# Side-chain variants of a nanobody against a Nocardiopsis DUF6578 protein

Target, a DUF6578 domain-containing protein from Nocardiopsis (possibly a single domain of it): MRTGTAKGTAVVWVESLRLQCCGDPFSVGAQVEWYLLPAEPGDRAWLGEILDRRTLAGITHRQEHHAGSQEPEAVAGTVRRIRVVRCRYAEVRGSAQRALRPVPESTELAEASHVHGWESSAEGAQVVGYLVDLETAD

Starting binder, a 117-residue nanobody (VHH): QLQLVESGGGLVQAGGSLRLSCTASGSTDKAGWFRQGPGKEREFVAVITTGSRATYYVDSVKGRFTISRDNAKNTLYLQMNSLKSEDTAVYYCAAKKFIDDVVHEYWGKGTRVTVSS

Predicted starting complex, target first:
Amino acid sequence: MRTGTAKGTAVVWVESLRLQCCGDPFSVGAQVEWYLLPAEPGDRAWLGEILDRRTLAGITHRQEHHAGSQEPEAVAGTVRRIRVVRCRYAEVRGSAQRALRPVPESTELAEASHVHGWESSAEGAQVVGYLVDLETAD
Amino acid sequence: QLQLVESGGGLVQAGGSLRLSCTASGSTDKAGWFRQGPGKEREFVAVITTGSRATYYVDSVKGRFTISRDNAKNTLYLQMNSLKSEDTAVYYCAAKKFIDDVVHEYWGKGTRVTVSS
Repeated sequence: MRTGTAKGTAVVWVESLRLQCCGDPFSVGAQVEWYLLPAEPGDRAWLGEILDRRTLAGITHRQEHHAGSQEPEAVAGTVRRIRVVRCRYAEVRGSAQRALRPVPESTELAEASHVHGWESSAEGAQVVGYLVDLETAD
Repeated sequence: QLQLVESGGGLVQAGGSLRLSCTASGSTDKAGWFRQGPGKEREFVAVITTGSRATYYVDSVKGRFTISRDNAKNTLYLQMNSLKSEDTAVYYCAAKKFIDDVVHEYWGKGTRVTVSS
């Protein structure tokens, strides 16, 4: 059993689609129980198309939405920080008529006190995900 | 295709209560209420998820407003108590539905709530 003086920290990537459609709302200071997976090289590769190196290096986990047959135990934590990640996309000329790619350096991180799933895009910049700092008992 | 129809708005004295309803033509994954006061931008009021029924409220309405839903009727409610003049607004029902890897967003046309002092 862990005491309240010890703490761990996770910086969790939360995909926009999952929160926007179906995910529970949450706020700074709230307790959550989430399934977390370590960020894998594949996750970091595609995130590197939208995040700078310093931000990417800080990410420790991604949120898994399903409590499926092979998920880890849920992790209890307190939300300490929420950053909404927005990025513009543009069509790639000449390679695919409808392919969209992130516009380099268009990514904006905005602090938020809460999220509910209607964090709408500004014209041209869409919400692609959230960075959530969790304080865990470990 | 998914349609949202609000009802229950009206004129009420400060301190009074109203219950808003929003009937959806089909199921939703998440639903909520927004409002737009005179000369103001539309603002978030409350949200509820269909599965877990988790809720969240903007601070200005906590303890006074309660969001709920009847999944069998695809109906969303907002019980508004202890109304204040600053609650005067057009209230909009909003919903999200995940279809074929796309999040669809739907809005009602709104119902007017006027709180007189």

The target site comprised helical residues L17–C22 and loop residues G23–P25, S27, H114 and H116–W118. In the starting model, binder K30 hydrogen-bonded to the target backbone, binder T49 and S52 hydrogen-bonded to target D24, and binder residues including F34, V47 and W107 surrounded target W118. Numbering is sequential along each chain and follows no antibody scheme.

All structures and binding outcomes were computed, and none was measured experimentally. In each round, a script mutated the best design so far, termed the reference, which was replaced only when a variant outranked it.

## 1. A31S and F98L

The A31S/F98L variant was predicted to be better able to bind the target. Binder L98 kept the phenylalanine's contact with target C21 and also reached L17, while position 31 still only grazed target W118. Leucine may fit the helix more closely, although neither mutation was tested alone. Both were carried forward.

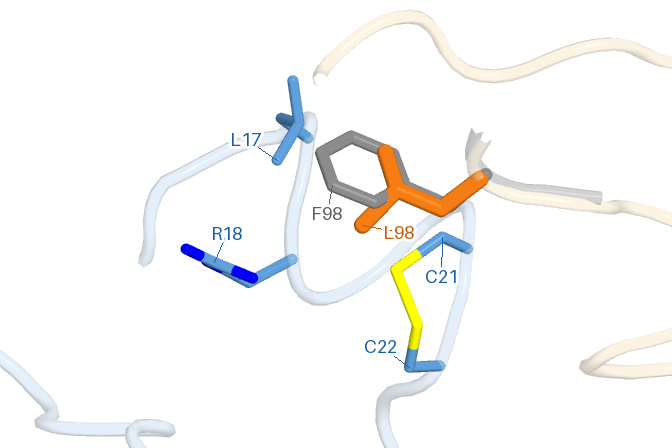
F98L is shown with target L17, R18, C21 and C22, with the old side chain gray, the new one orange and target residues blue. Each close-up shows one of several predicted models, with close polar atoms joined by dashes; a bond that most other predictions lack is treated as absent in the text.

## 2. K97R and V103L

Predicted affinity with K97R and V103L showed no real departure from the reference. Binder position 97 had no persistent target contact as either residue. Binder L103 retained target Q20 and C21 but lost L17. Neither mutation was kept.

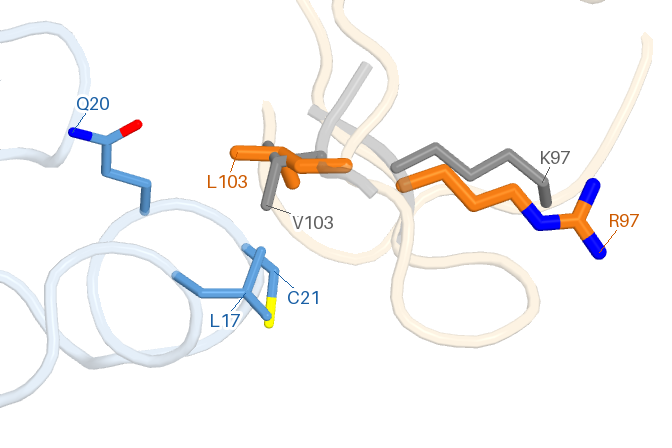
V103L and K97R are shown with target L17, Q20 and C21.

## 3. S52K and Y56N

Next to the reference, the S52K/Y56N variant was expected to bind about equally well. Binder K52 replaced a hydrogen bond to target D24 with a salt bridge, while binder T49 lost its hold on that aspartate. N56 stayed against target P25 and hydrogen-bonded to S27, but no longer reached H114. These exchanges may have canceled out.

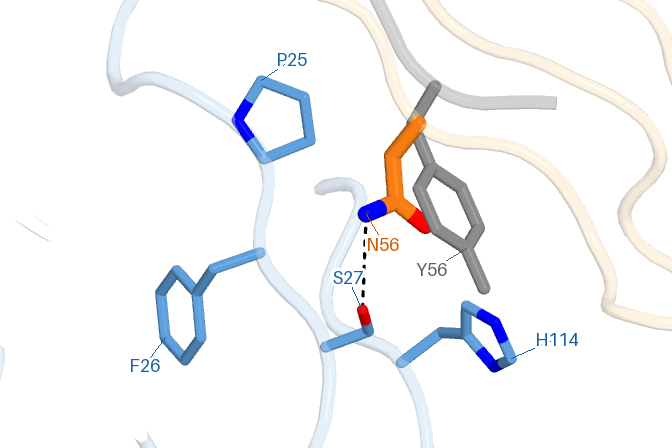
Y56N is shown with target P25, F26, S27 and H114.

## 4. K30H and L98V

K30H and L98V were predicted to leave the nanobody about as able to bind as before. Binder K30 had hydrogen-bonded to the backbone of target L19, G23 and H116. H30 bonded instead to W118 and the backbone of L19 and Q20, apparently a comparable arrangement. V98 preserved the contacts with target L17 and C21.

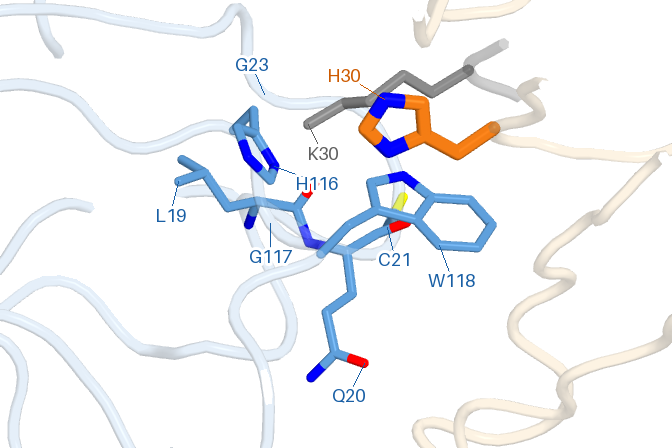
K30H is shown with target residues including L19, Q20, G23, H116 and W118.

## 5. R53G and I99V

Computed affinity with R53G and I99V was essentially that of the reference. Neither binder position engaged the target consistently before or after mutation, which probably explains why even the loss of a charge was tolerated.

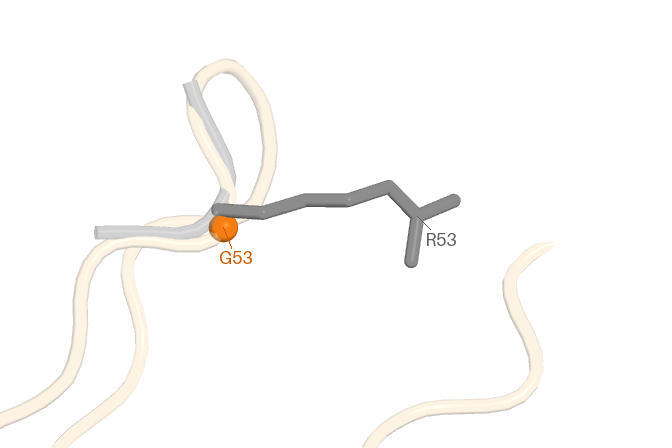
R53G is shown with no target residue near enough to be drawn.

## 6. V47E and A54M

Compared with the reference, the V47E/A54M variant was predicted to bind far worse. Binder V47 had rested against target P25 and W118, and A54 against target D24. The variant could not be placed reliably, so its contacts were unknown. Burying a carboxylate between nonpolar rings could be costly, as could crowding by methionine.

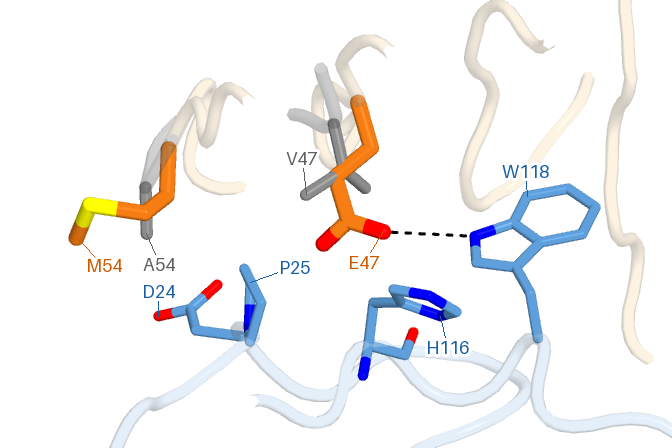
V47E and A54M are shown with target D24, P25, H116 and W118.

## 7. K30R and T49V

K30R and T49V were predicted to make the nanobody better able to bind. Binder R30 kept the lysine's backbone hydrogen bonds and added one to the backbone of target Q20. V49 exchanged a hydrogen bond to target D24 for nonpolar contact with C22. Elsewhere, binder D29 reached target C21, and binder K96 hydrogen-bonded to target Q20. Arginine's broad guanidinium group may suit the clustered backbone carbonyls, but its effect was not separated from valine's. Both mutations were carried forward.

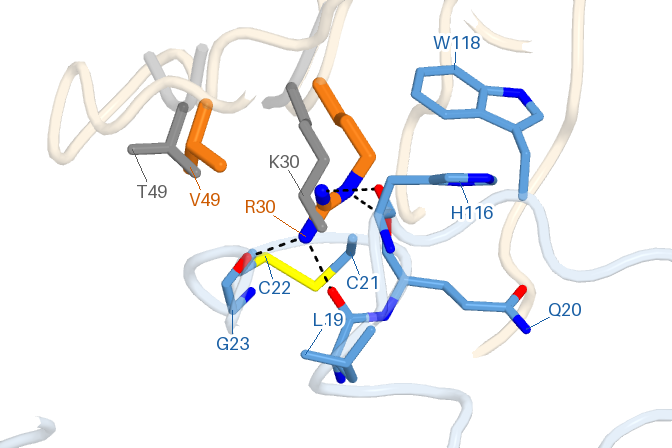
K30R and T49V are shown with target L19–G23, H116 and W118.

## 8. S31L and E105Y

Predicted affinity with S31L and E105Y fell far below the reference. Binder L31, like serine, barely met target W118. Y105 kept the glutamate's contact with W118 and added a hydrogen bond to target Q20. However, binder V47, V49 and Y56 lost target P25, C22 and S27, respectively, suggesting that added bulk had shifted the interface.

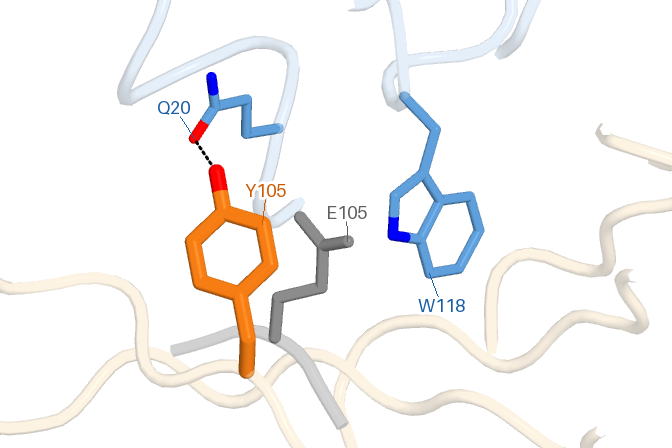
E105Y is shown with target Q20 and W118.

## 9. V49R and T55R

Next to the reference, the V49R/T55R variant was expected to bind much worse. Where valine had touched target C22, binder R49 extended along C22–D24, hydrogen-bonding to the C22 backbone and forming a salt bridge with D24. Position 55 remained at the fringe of target P25. Despite further gains elsewhere, binder D29, R30 and L98 lost close contact with target C21, Q20 and L17, respectively. Looser packing along the helix may have outweighed the new bonds.

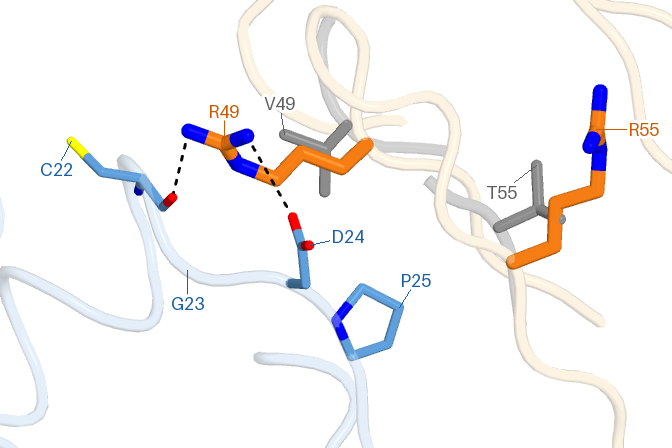
V49R and T55R are shown with target C22, G23, D24 and P25.

## 10. A94S and V103F

A94S and V103F were predicted to leave the nanobody less able to bind. Binder S94 stayed against target W118 and gained a hydrogen bond to it, while F103 added target Q20 to the valine's L17 and C21. Binder D29, V49 and L98 parted from target C21, C22 and L17, respectively. The ring may have displaced its neighbors, though a cost from serine could not be excluded.

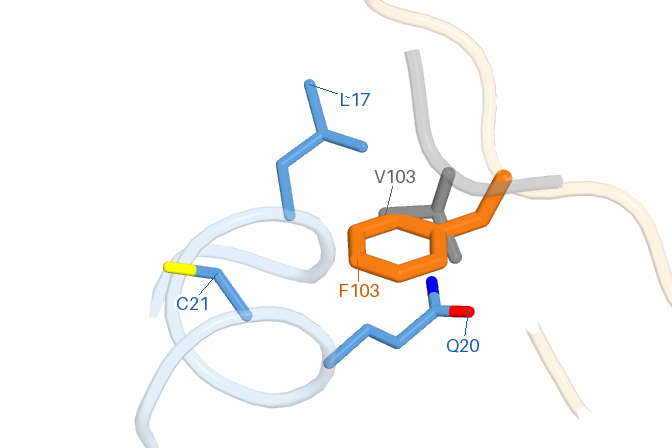
V103F is shown with target L17, Q20 and C21.

## 11. Y56R and A95Y

Computed affinity with Y56R and A95Y declined steeply from the reference. Binder Y56 had covered target P25, S27 and H114, whereas A95 had only brushed target W118. No dependable binding geometry emerged, so new contacts could not explain the result. Position 95 probably faces into the nanobody fold, where tyrosine might not fit.

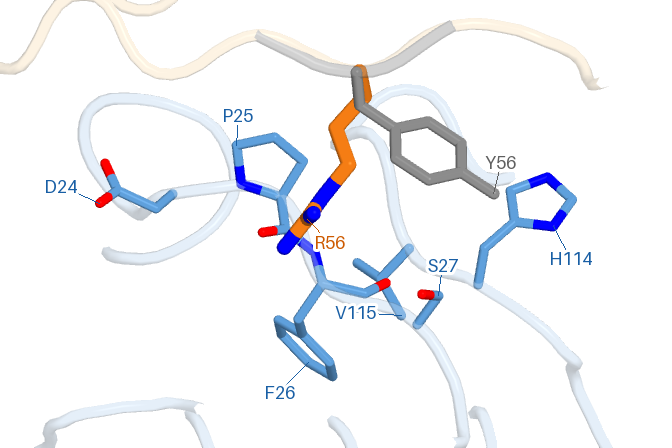
Y56R, laid onto the earlier design's pose, is shown with target D24–S27, H114 and V115.

## 12. R30K and V49A

Relative to the reference, the R30K/V49A variant was predicted to bind worse. Binder K30 lacked the arginine's bond to the backbone of target Q20, and binder K96 also lost its hydrogen bond to that residue. A49 gave up target C22 and scarcely reached D24. This undid much of the contact gained in round 7, again without separating the two positions.

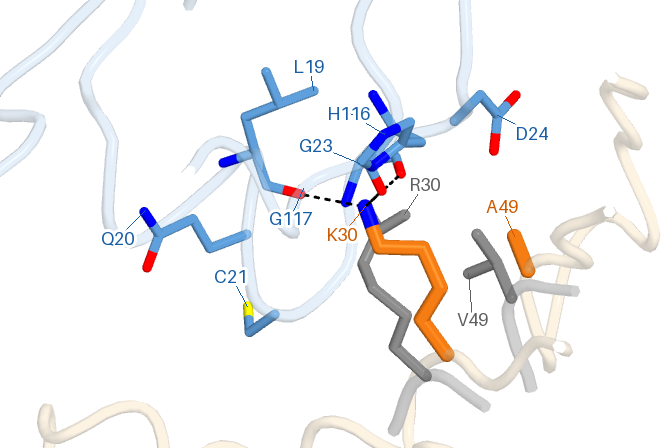
R30K and V49A are shown with target residues including L19, Q20, G23, D24 and H116.

## 13. T55D and Y56L

T55D and Y56L were expected to leave binding about unchanged. Binder position 55 remained marginal, while L56 kept target P25 and H114 and traded S27 for F26. Binder F34 and V47 gained target H116, and binder F44 gained target H114, perhaps offsetting contacts lost along the helix. As in round 3, an aromatic ring at binder position 56 appeared dispensable.

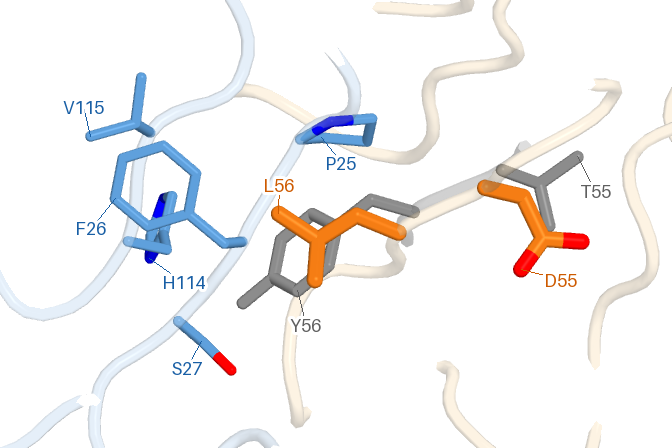
Y56L and T55D are shown with target P25, F26, S27, H114 and V115.

## 14. S31N and V103L

Predicted affinity with S31N and V103L improved over the reference. Binder N31, like serine, only skimmed target W118. L103 kept target C21 and exchanged L17 for Q20, while binder R30 lost its bond to the Q20 backbone. These contacts did not explain the gain. V103L had brought no advantage alongside K97R in round 2, so N31 or the changed background may have mattered. Both mutations were carried forward.

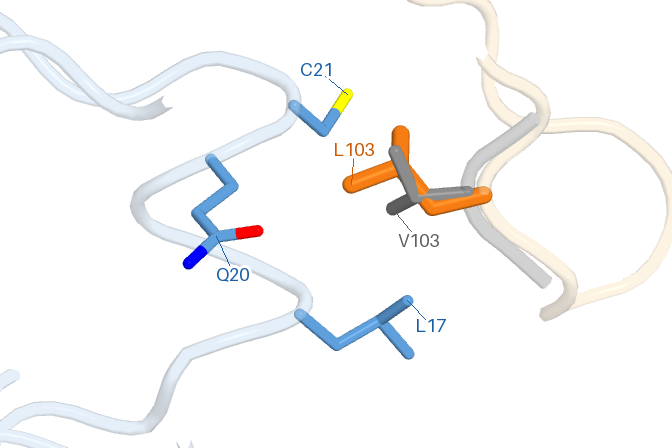
V103L is shown with target L17, Q20 and C21.

## 15. A95I and L103Y

Next to the reference, the A95I/L103Y variant was predicted to bind far worse. Binder Y103 kept target Q20 and reached L17 but left C21, while position 95 still had little contact with target W118. Binder R30 regained its bond to the Q20 backbone but lost target G117, and binder D29 lost target C22. Excess bulk at either mutated position was a plausible cause, consistent with rounds 10 and 11.

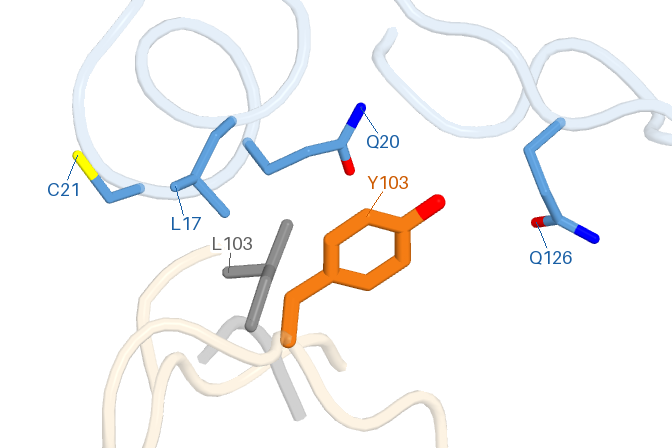
L103Y is shown with target L17, Q20, C21 and Q126.

## 16. V49Y and Y56S

V49Y and Y56S were predicted to leave the nanobody much less able to bind. Binder Y49 kept target C22, hydrogen-bonded to its backbone and reached G23. S56 retained target P25 and hydrogen-bonded to H114 but lost S27. Binder D29 separated from target C21 and C22. As in round 9, a large residue at position 49 may have pushed the binder away from the helix, although serine could also have contributed.

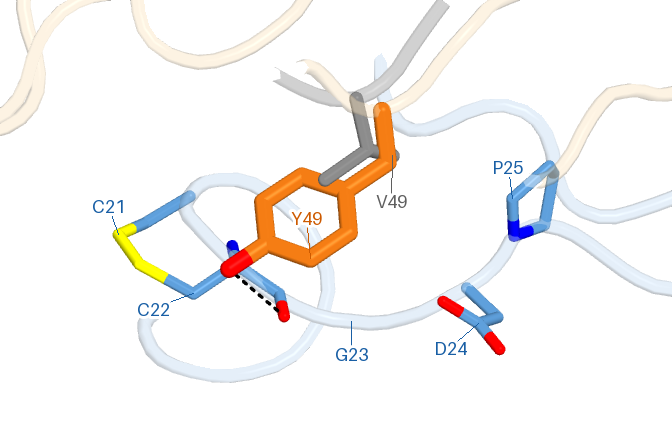
V49Y is shown with target C21–P25.

## Final design

The best design overall was the variant from round 14: QLQLVESGGGLVQAGGSLRLSCTASGSTDRNGWFRQGPGKEREFVAVIVTGSRATYYVDSVKGRFTISRDNAKNTLYLQMNSLKSEDTAVYYCAAKKLIDDVLHEYWGKGTRVTVSS

It differed from the start by K30R, A31N, T49V, F98L and V103L. It was predicted to bind far better, and its interface was modelled with confidence.

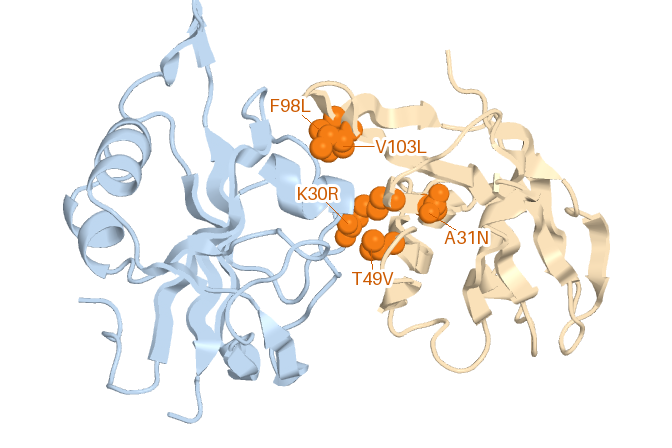
The whole final complex is shown with the target pale blue, the binder pale orange and side chains that differ from the start as orange spheres.

## What the target wants from a binder

The predictions favored a close fit along the target helix together with enclosure of target W118. At binder position 30, they favored a hydrogen-bond donor able to reach the target backbone, with arginine in the best design. Moderate aliphatic side chains suited the helix: binder V49 against target C22, L98 against L17 and C21, and L103 against Q20 and C21. Binder F34, V47, A94, K96, E105 and W107 lined target W118, and a small polar residue at binder position 31 accompanied improvements. Binder positions 52 and 56 met the D24–S27 loop but accepted some substitution, as did the noncontacting positions 53, 97 and 99.

The predictions disfavored variants with a negative charge at binder position 47, large residues at 49 or 95, aromatic rings at 103, or the S31L/E105Y pair. Because mutations came in pairs, these preferences remain inferences. Extra hydrogen bonds or a salt bridge did not ensure better predicted binding, particularly when packing against the helix was lost.